Target, a protease inhibitor from Brassicaceae: MSSECAGKNSWPELLGTNGDYAASVIERENSRVDAMVILDGTPVTGDFRCDRVRVRVNRNRIVVQVPTTG

Starting antibody Fv (heavy chain H: and light chain L:, each numbered sequentially; unprefixed residues are the target's): VH: EVQLVESGGGLVQPGGSLRLSCAASGFDLIFYYMHWVRQAPGKGLEWVAYIYAGVDDTSYADSVKGRFTISADTSKNTAYLQMNSLRAEDTAVYYCARMDPDEDLLRTFLYWGQGTLVTVSS VL: DIQMTQSPSSLSASVGDRVTITCRASQSIVKYLAWYQQKPGKAPKLLIYSDSTLQSGVPSRFSGSRSGTDFTLTISSLQPEDFATYYCQQGSKYSWTFGQGTKVEIK

Structure prediction before any mutation:
């Protein structure tokens, strides 16, 4: 399961926040991850990575899904 | 199948304007970061700007802020670089490049166009 | 701004030589370092991303490593097709910077 990643792996508190702000908080709280803003609905790979956090946003750059490692 | 084709380069006088196009095929550009990277003759690579059209997010290098504007027309799957108040130091080959927000290649450029030459000269 | 200082600016080597190119970051917060090869008249080609991961189709004679703020590209046995200019690149905080390049000339 996704819980095998080191450090914080989920940010429910960032739902509804600005995506750029959310990405910066995520990388500050877990230095092992790269957090990038991604438009919700983007085709994504089916792989799992502990060093990646997808910050899913709407067209107004508002986080619409809880960011998690994967 | 991913292709990026730049156009719009040419000779222009200092203070002039030019608009570059990057026509994308094989993918929908709204889902990707589209970048411009330039290279002056005999010099290195310099990042210029990006647009993430899906969320209307843009950023510019300090050397071009206030003079260059990046935009996209998603219906034409094309990114643009409007260059105003051109200077001799803007002379370069301009490449467009795609950055994937969700790939192994984080913050890197796997796909590049062929480049278009802009010459700013009296 | 994060600056990438690349050395040497040029070098000459023979086929079969081990070649080492170094990039130094001005700040310790650089997370991802890529290396590109560029031949005259062509767009850059991605060789290595995430410091040391070879891009698909890149020969195993290329390798990358990191020690603190120092990053190294190594060509273990230089081949004639490796005559090119090499660039390191970082992408942090929505800003991308390249080293100034290293031109590798084959004797």
């Amino acid at each position: 399961m996704s819980s095998e990643c080191a450090g914080k792996n989920s940010w429910p508190e960032l739902l509804g926040t600005n995506g750029d702000y959310a990405a910066s908080v995520i990388e500050r709280e877990n230095s092992r991850v790269d957090a990038m803003v991604i438009l919700d609905g983007t085709p994504v790979t089916g792989d799992f990575r502990c060093d990646r956090v997808r910050v899913r946003v709407n067209r107004n750059r508002i986080v619409v899904q809880v960011p998690t490692t994967g | 199948e991913v292709q990026l084709v730049e156009s719009g380069g040419g000779l222009v006088q200092p203070g002039g304007s030019l608009r570059l196009s990057c026509a994308a095929s094989g993918f929908d550009l709204i889902f990707y970061y589209m970048h411009w990277v330039r290279q002056a003759p005999g010099k290195g690579l310099e990042w210029v700007a990006y647009i993430y059209a899906g969320v209307d997010d843009t950023s510019y290098a300090d050397s071009v802020k206030g003079r260059f504007t990046i935009s996209a027309d998603t219906s034409k799957n094309t990114a643009y670089l409007q260059m105003n108040s051109l200077r001799a130091e803007d002379t370069a080959v301009y490449y467009c490049a795609r950055m994937d927000p969700d790939e192994d290649l984080l913050r890197t450029f796997l796909y590049w166009g062929q480049g278009t030459l802009v010459t700013v000269s009296s | 701004d994060i600056q990438m200082t690349q050395s040497p600016s040029s070098l000459s080597a023979s086929v079969g030589d081990r070649v080492t190119i170094t990039c130094r970051a001005s700040q310790s917060i650089v997370k991802y370092l890529a290396w590109y090869q560029q031949k005259p008249g062509k767009a850059p080609k991605l060789l290595i991303y995430s410091d040391s991961t070879l891009q698909s189709g890149v020969p195993s004679r290329f390798s990358g490593s990191r020690s603190g703020t120092d990053f190294t590209l190594t060509i273990s046995s230089l081949q004639p097709e490796d005559f090119a200019t090499y660039y390191c690149q970082q992408g942090s905080k929505y800003s991308w910077t390249f080293g100034q390049g290293t031109k590798v000339e084959i004797k």

All structures and effects described here were computed, not measured.

## Mutant 1

H:aspartate 57 to serine was paired with L:lysine 31 to tyrosine. H:Asp57 had salt-bridged Arg61 while lying near the like-charged Asp20, and L:Lys31 had salt-bridged Glu27 and hydrogen-bonded to the Val33 backbone.

Bearing both substitutions, the binder had about the same predicted strength, so the parent sequence stayed. H:Ser57 made no steady contact, while L:Tyr31 packed against and hydrogen-bonded to Asp34. Those contacts and relief from Asp20 may have offset the lost salt bridges.

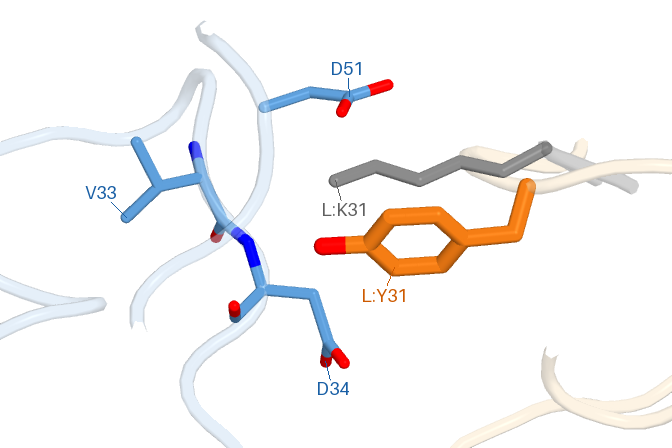
L:lysine 31 to tyrosine near Val33, Asp34 and Asp51, with the old binder overlaid on the new pose (old side chain gray, new orange, target blue). Only one of the repeated predictions is pictured each time, with dashes for its possible hydrogen bonds; the text counts only contacts that most of the models share.

## Mutant 2

The mutations were H:tyrosine 52 to threonine, L:tyrosine 32 to phenylalanine and L:tyrosine 94 to proline. H:Tyr52 had packed against Val37 and Ile38 and hydrogen-bonded to the Leu39 backbone. L:Tyr32 had only grazed Asp51, and L:Tyr94 Asp20.

The main finding was a greatly weakened predicted interaction, and the set was dropped. No reliable pose emerged. Threonine was plausibly too short to replace H:Tyr52, though the mutations were not separated.

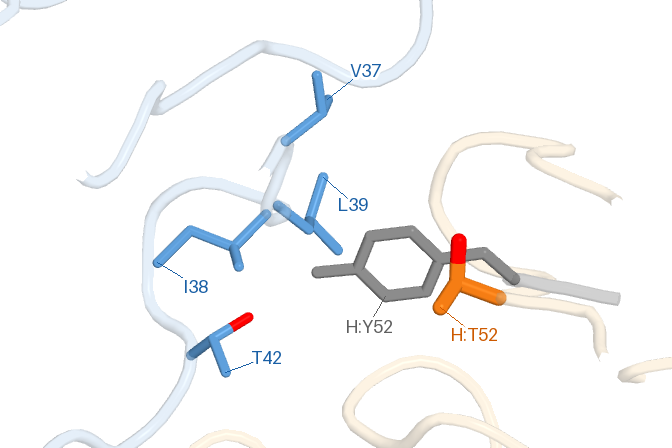
H:tyrosine 52 to threonine beside Val37, Ile38 and Leu39.

## Mutant 3

H:glycine 54 to phenylalanine came with L:lysine 31 to glutamate. The glycine had brushed Leu39 and Arg59, and the lysine had held Glu27 and the Val33 backbone.

In short, the prediction was far worse, and neither was kept. The binder could not be placed with confidence. The ring may have crowded the CDR-H2 loop, or the glutamate may have repelled Glu27.

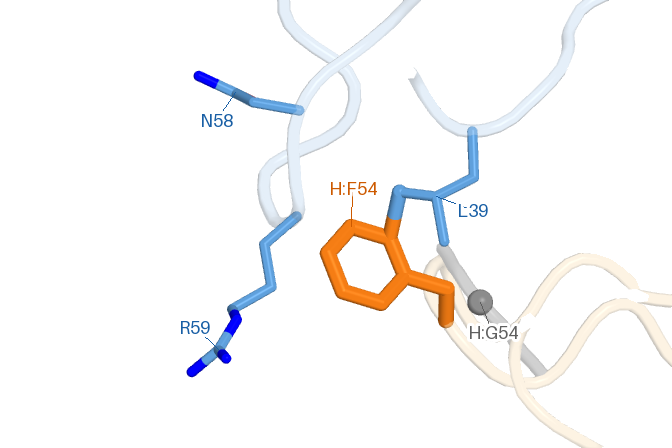
H:glycine 54 to phenylalanine near Leu39, Asn58 and Arg59.

## Mutant 4

This mutant combined H:isoleucine 30 to aspartate and L:lysine 93 to arginine. The isoleucine had scarcely reached Leu39, and the lysine had no steady partner.

With these substitutions, the binder was predicted to bind more strongly and became the parent sequence. H:Asp30 salt-bridged Arg59, and L:Arg93 packed against the helix at Ala23. Either new contact could have accounted for the gain.

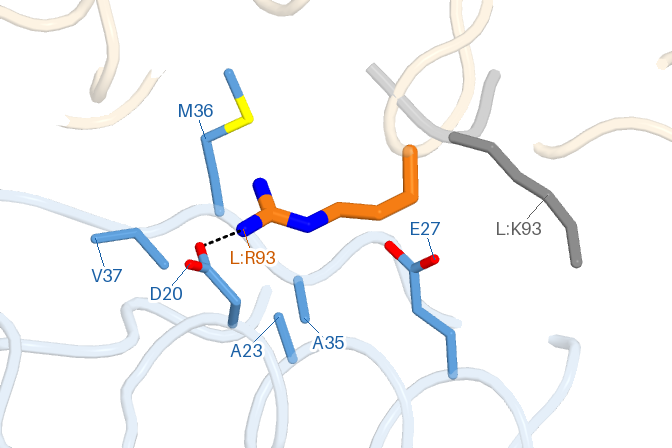
L:lysine 93 to arginine near Asp20, Ala23 and Glu27.

## Mutant 5

The mutations were H:aspartate 30 to glutamate, H:methionine 99 to valine and L:valine 30 to arginine. H:Asp30 had paired with Arg59, H:Met99 had rested on Met36, and L:Val30 had no lasting contact.

Together they weakened the modelled interaction and were discarded. H:Glu30 kept the salt bridge and reached Leu39, while L:Arg30 engaged Asp34 and the Ser31 backbone. However, H:Val99 lost Met36, and L:Lys31 gained a salt bridge to Asp51 but approached the like-charged Arg49. Lost packing and repulsion perhaps outweighed the additions.

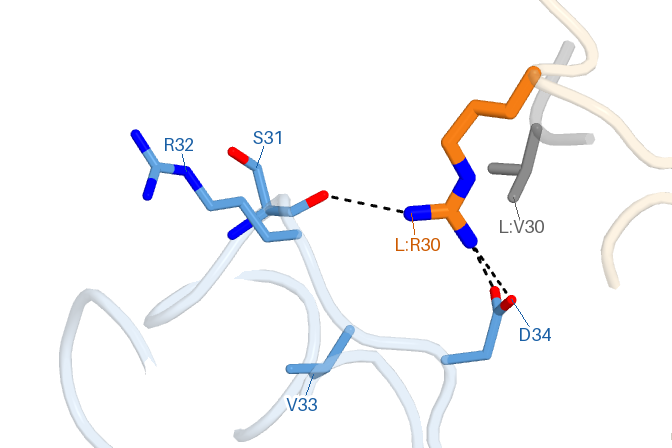
L:valine 30 to arginine near Ser31 and Asp34, with the old binder overlaid on the new pose.

## Mutant 6

H:valine 55 to isoleucine accompanied H:glutamate 103 to tyrosine. The valine had packed against Leu39 and Arg61, and the glutamate had just brushed Thr45.

In a word, the prediction was neutral, and the parent sequence stood. H:Ile55 added Val57 and a backbone hydrogen bond with Arg61, but H:Tyr52 lost Val37, possibly an even trade. H:Tyr103 only skimmed Arg52.

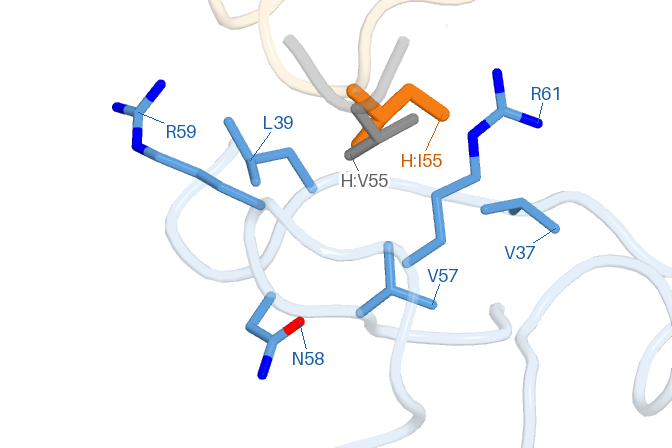
H:valine 55 to isoleucine among Leu39, Val57 and Arg61.

## Mutant 7

This mutant carried H:proline 101 to lysine, L:arginine 93 to isoleucine and L:tyrosine 94 to methionine. The proline had packed against Ile38 and the arginine against Ala23, while the tyrosine had grazed Asp20.

So substituted, the binder was expected to bind far less strongly and was set aside. It had no dependable pose. A flexible, charged lysine may have suited hydrophobic Ile38 poorly, but the light-chain mutations could also have been responsible.

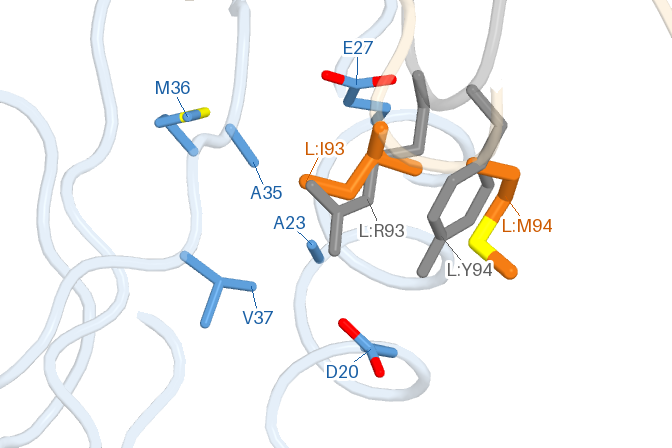
L:arginine 93 to isoleucine and L:tyrosine 94 to methionine near Asp20, Ala23 and Glu27.

## Mutant 8

The mutations were H:phenylalanine 31 to tyrosine, H:glutamate 103 to tyrosine and H:leucine 106 to glycine. H:Phe31 had covered Leu39, Gly41 and Thr42, H:Glu103 had brushed Thr45, and H:Leu106 had leaned on Arg52.

The result to note was a stronger predicted interaction, and all three entered the parent sequence. H:Tyr31 kept the same partners, H:Gly106 made no steady contact, and H:Tyr103 now packed against Asp34, Arg49 and Arg52. Since that tyrosine had hardly engaged in mutant 6, removing the leucine may have made room for it.

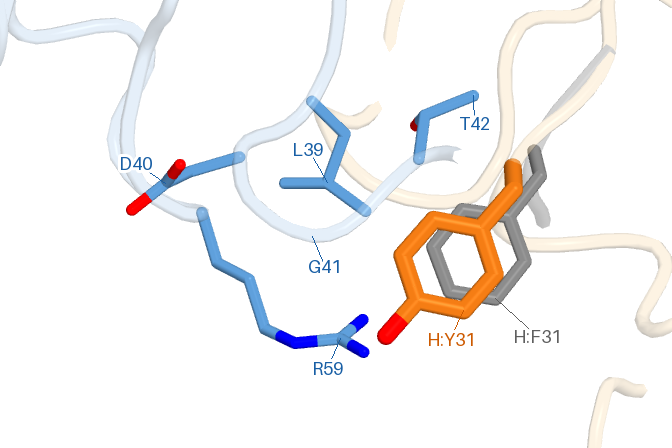
H:phenylalanine 31 to tyrosine beside Leu39, Gly41 and Thr42.

## Mutant 9

H:valine 55 to phenylalanine was combined with H:aspartate 102 to phenylalanine. The valine had contacted Leu39 and Arg61. The aspartate had packed against Val44, hydrogen-bonded to Thr45 and salt-bridged Arg54.

Summed up, the computed outcome was much worse, and the pair was rejected. H:Phe55 spread onto Val57 and Arg59, and H:Phe102 lay against Thr42, Pro43 and Val44. The extra packing apparently could not replace the polar bonds to Thr45 and Arg54, and H:Tyr33 also lost Met36.

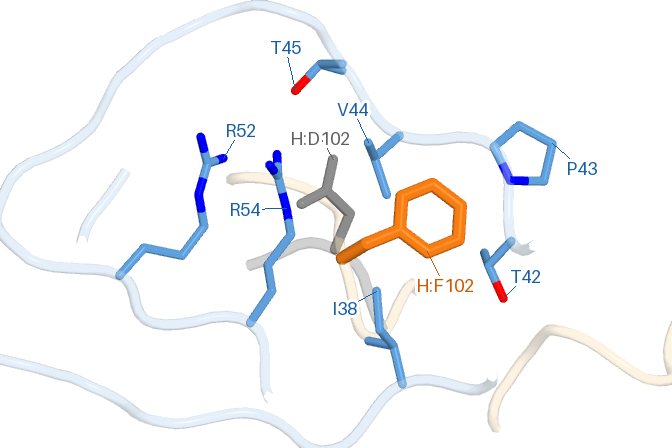
H:aspartate 102 to phenylalanine near Val44, Thr45 and Arg54.

## Mutant 10

The mutations were H:glycine 54 to proline, H:valine 55 to methionine and H:aspartate 102 to glutamate. H:Gly54 had skimmed Leu39 and Arg59, H:Val55 had contacted Leu39 and Arg61, and H:Asp102 had engaged Val44, Thr45 and Arg54.

Carrying all three, the binder had much lower predicted affinity and went no further. H:Pro54 touched Leu39, while H:Met55 left it for Val57, Arg59 and Arg61. H:Glu102 retained only Val44, suggesting that the polar bonds needed aspartate's length as well as its charge. Proline may also have strained CDR-H2.

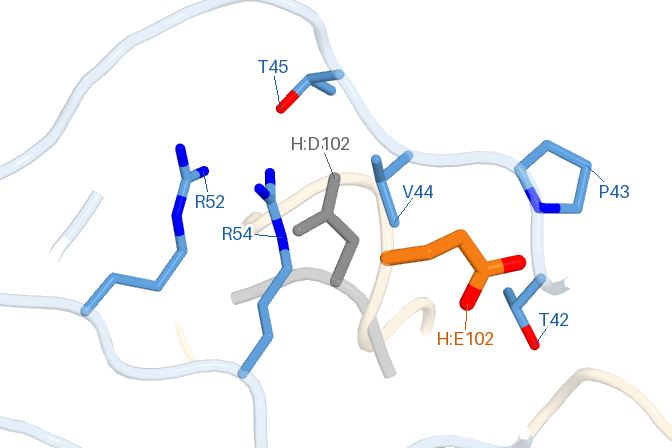
H:aspartate 102 to glutamate near Val44, Thr45 and Arg54.

## Mutant 11

H:tyrosine 52 to tryptophan came with L:tyrosine 94 to phenylalanine. The former had lain along Val37 and Ile38, hydrogen-bonded to the Leu39 backbone, and the latter had grazed Asp20.

The pair weakened the predicted interaction and was not retained. L:Phe94 remained marginal. H:Trp52 packed along Val37 to Leu39 without the hydrogen bond, and H:Tyr33 lost both Met36 and the Val37 backbone. The larger ring probably disturbed both tyrosine sites.

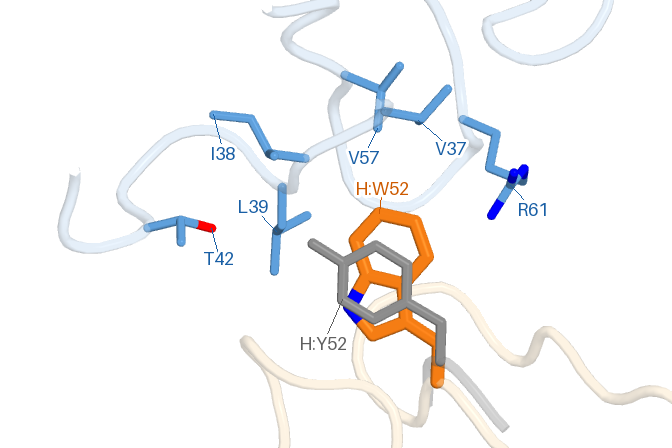
H:tyrosine 52 to tryptophan beside Val37, Ile38 and Leu39.

## Mutant 12

H:valine 55 to isoleucine was tested alone. The valine had packed against Leu39 and Arg61, with a backbone hydrogen bond to the latter.

One word covered the prediction: neutral. The parent sequence kept valine. H:Ile55 held Arg61 and exchanged Leu39 for Val57 and Arg59, while H:Tyr52 lost Val37. The extra carbon seemed merely to redistribute packing.

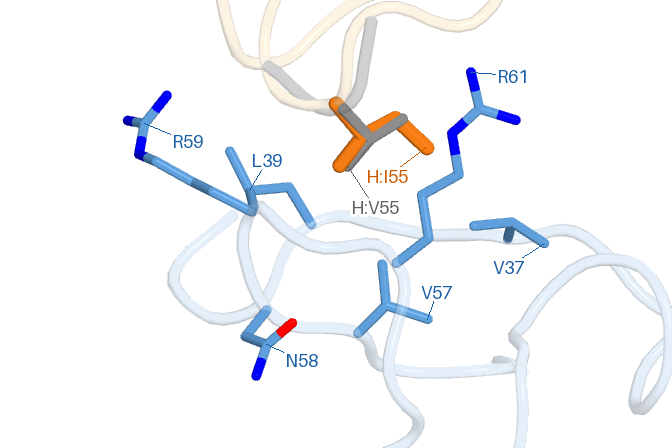
H:valine 55 to isoleucine among Leu39, Val57, Arg59 and Arg61.

## Mutant 13

The single mutation was H:glycine 54 to tyrosine, at a residue in faint contact with Leu39 and Arg59.

Bearing this substitution, the binder was predicted to bind far less strongly, and glycine stayed. No trustworthy pose was found. Alongside the phenylalanine and proline mutants, this suggested that the position had little room or needed glycine's backbone flexibility.

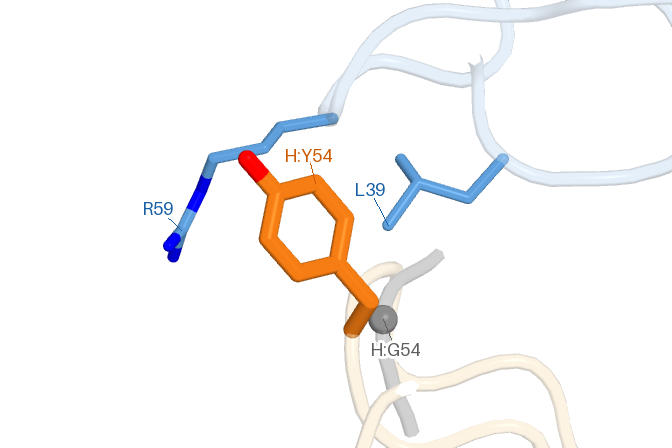
H:glycine 54 to tyrosine near Leu39 and Arg59.

## Mutant 14

The mutation was H:aspartate 104 to proline. In the parent sequence, this aspartate sat near the like-charged Asp47 and no longer made its original salt bridge to Arg49.

The key point was that it strengthened the modelled interaction, so it was carried forward. H:Pro104 had no steady contact, but H:Tyr103 gained a backbone hydrogen bond with Arg52. Removing repulsion and stiffening CDR-H3 likely outweighed several losses, including H:Met99's packing against Met36.

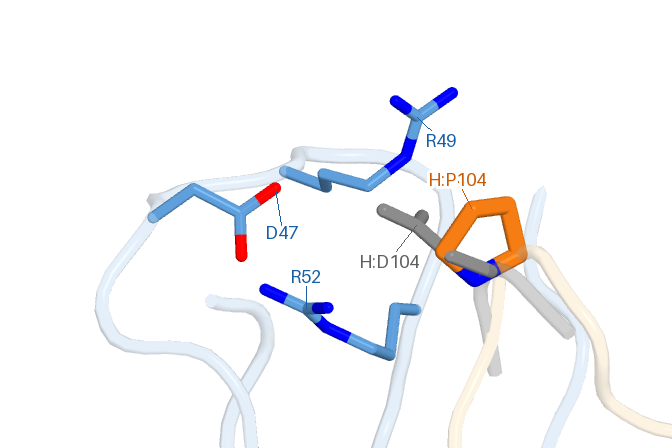
H:aspartate 104 to proline near Asp47, Arg49 and Arg52.

## Mutant 15

H:aspartate 30 to phenylalanine replaced the residue that had salt-bridged Arg59.

In a word, the prediction was worse, and aspartate was retained. H:Phe30 packed against Leu39 and Arg59, while H:Asp102 lost its hydrogen bond to the Thr45 backbone. Charge pairing seemed to suit this site better than hydrophobic bulk.

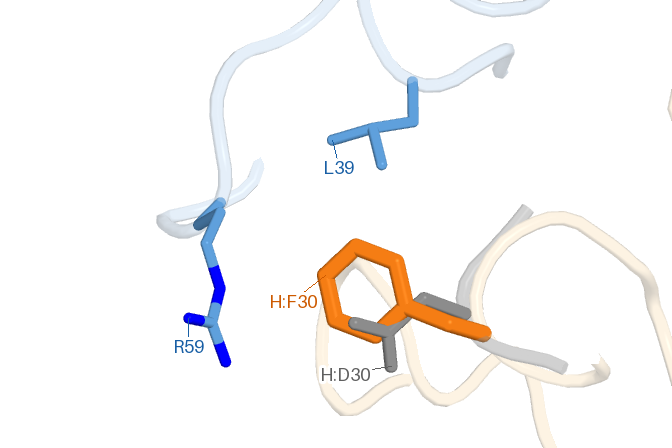
H:aspartate 30 to phenylalanine near Leu39 and Arg59.

## Mutant 16

The mutation was H:tyrosine 33 to serine. The tyrosine had packed against Met36 and hydrogen-bonded to the Val37 backbone.

With serine there, the binder was expected to bind less strongly, and the parent sequence stood. H:Ser33 made no steady contact, and H:Tyr52 lost Val37. Serine offered a hydroxyl but presumably lacked the reach to use it.

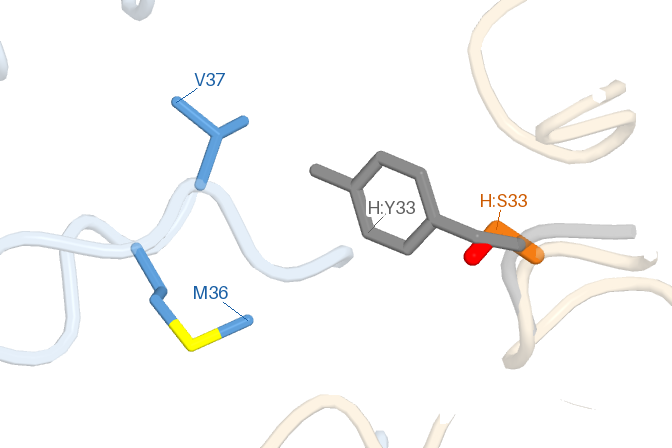
H:tyrosine 33 to serine beside Met36 and Val37.

## What the predictions favored

The best design was mutant 14, with a confidently modelled interface and far stronger predicted binding than the start. It carried H:Asp30, H:Tyr31, H:Tyr103, H:Pro104, H:Gly106 and L:Arg93.

Final sequence: VH: EVQLVESGGGLVQPGGSLRLSCAASGFDLDYYYMHWVRQAPGKGLEWVAYIYAGVDDTSYADSVKGRFTISADTSKNTAYLQMNSLRAEDTAVYYCARMDPDYPLGRTFLYWGQGTLVTVSS VL: DIQMTQSPSSLSASVGDRVTITCRASQSIVKYLAWYQQKPGKAPKLLIYSDSTLQSGVPSRFSGSRSGTDFTLTISSLQPEDFATYYCQQGSRYSWTFGQGTKVEIK

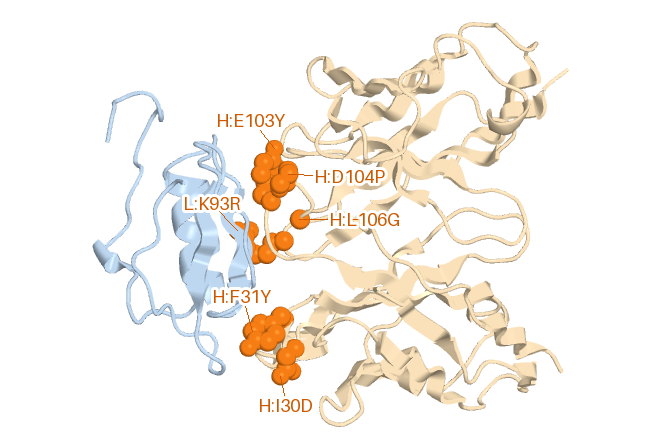
The final complex, with the target pale blue, the binder pale orange and side chains differing from the start as orange spheres.

The predictions favored tyrosines at H:33 and H:52, packing along the target's Met36 to Leu39 strand and hydrogen-bonding to its backbone. H:Tyr31, H:Val55 and H:Pro101 extended that packing, with isoleucine tolerated at H:55.

Around this core, they favored complementary charges: H:Asp30 for Arg59 and the short H:Asp102 for Arg54 and Thr45. H:Arg107, never varied, paired with Glu27 and Asp34, while the salt bridges of H:Asp57 and L:Lys31 appeared exchangeable. H:Tyr103 against Arg49 and Arg52, H:Gly106 and L:Arg93 against Ala23 were favored only as parts of combinations.

The clearest things to avoid were a bulky replacement for H:Gly54, shortening H:Tyr33, a hydrophobic ring at H:30, and aspartate rather than proline at H:104, near Asp47. Every mutant that replaced H:Tyr52 or H:Asp102 also had weaker predicted binding, though always alongside other mutations.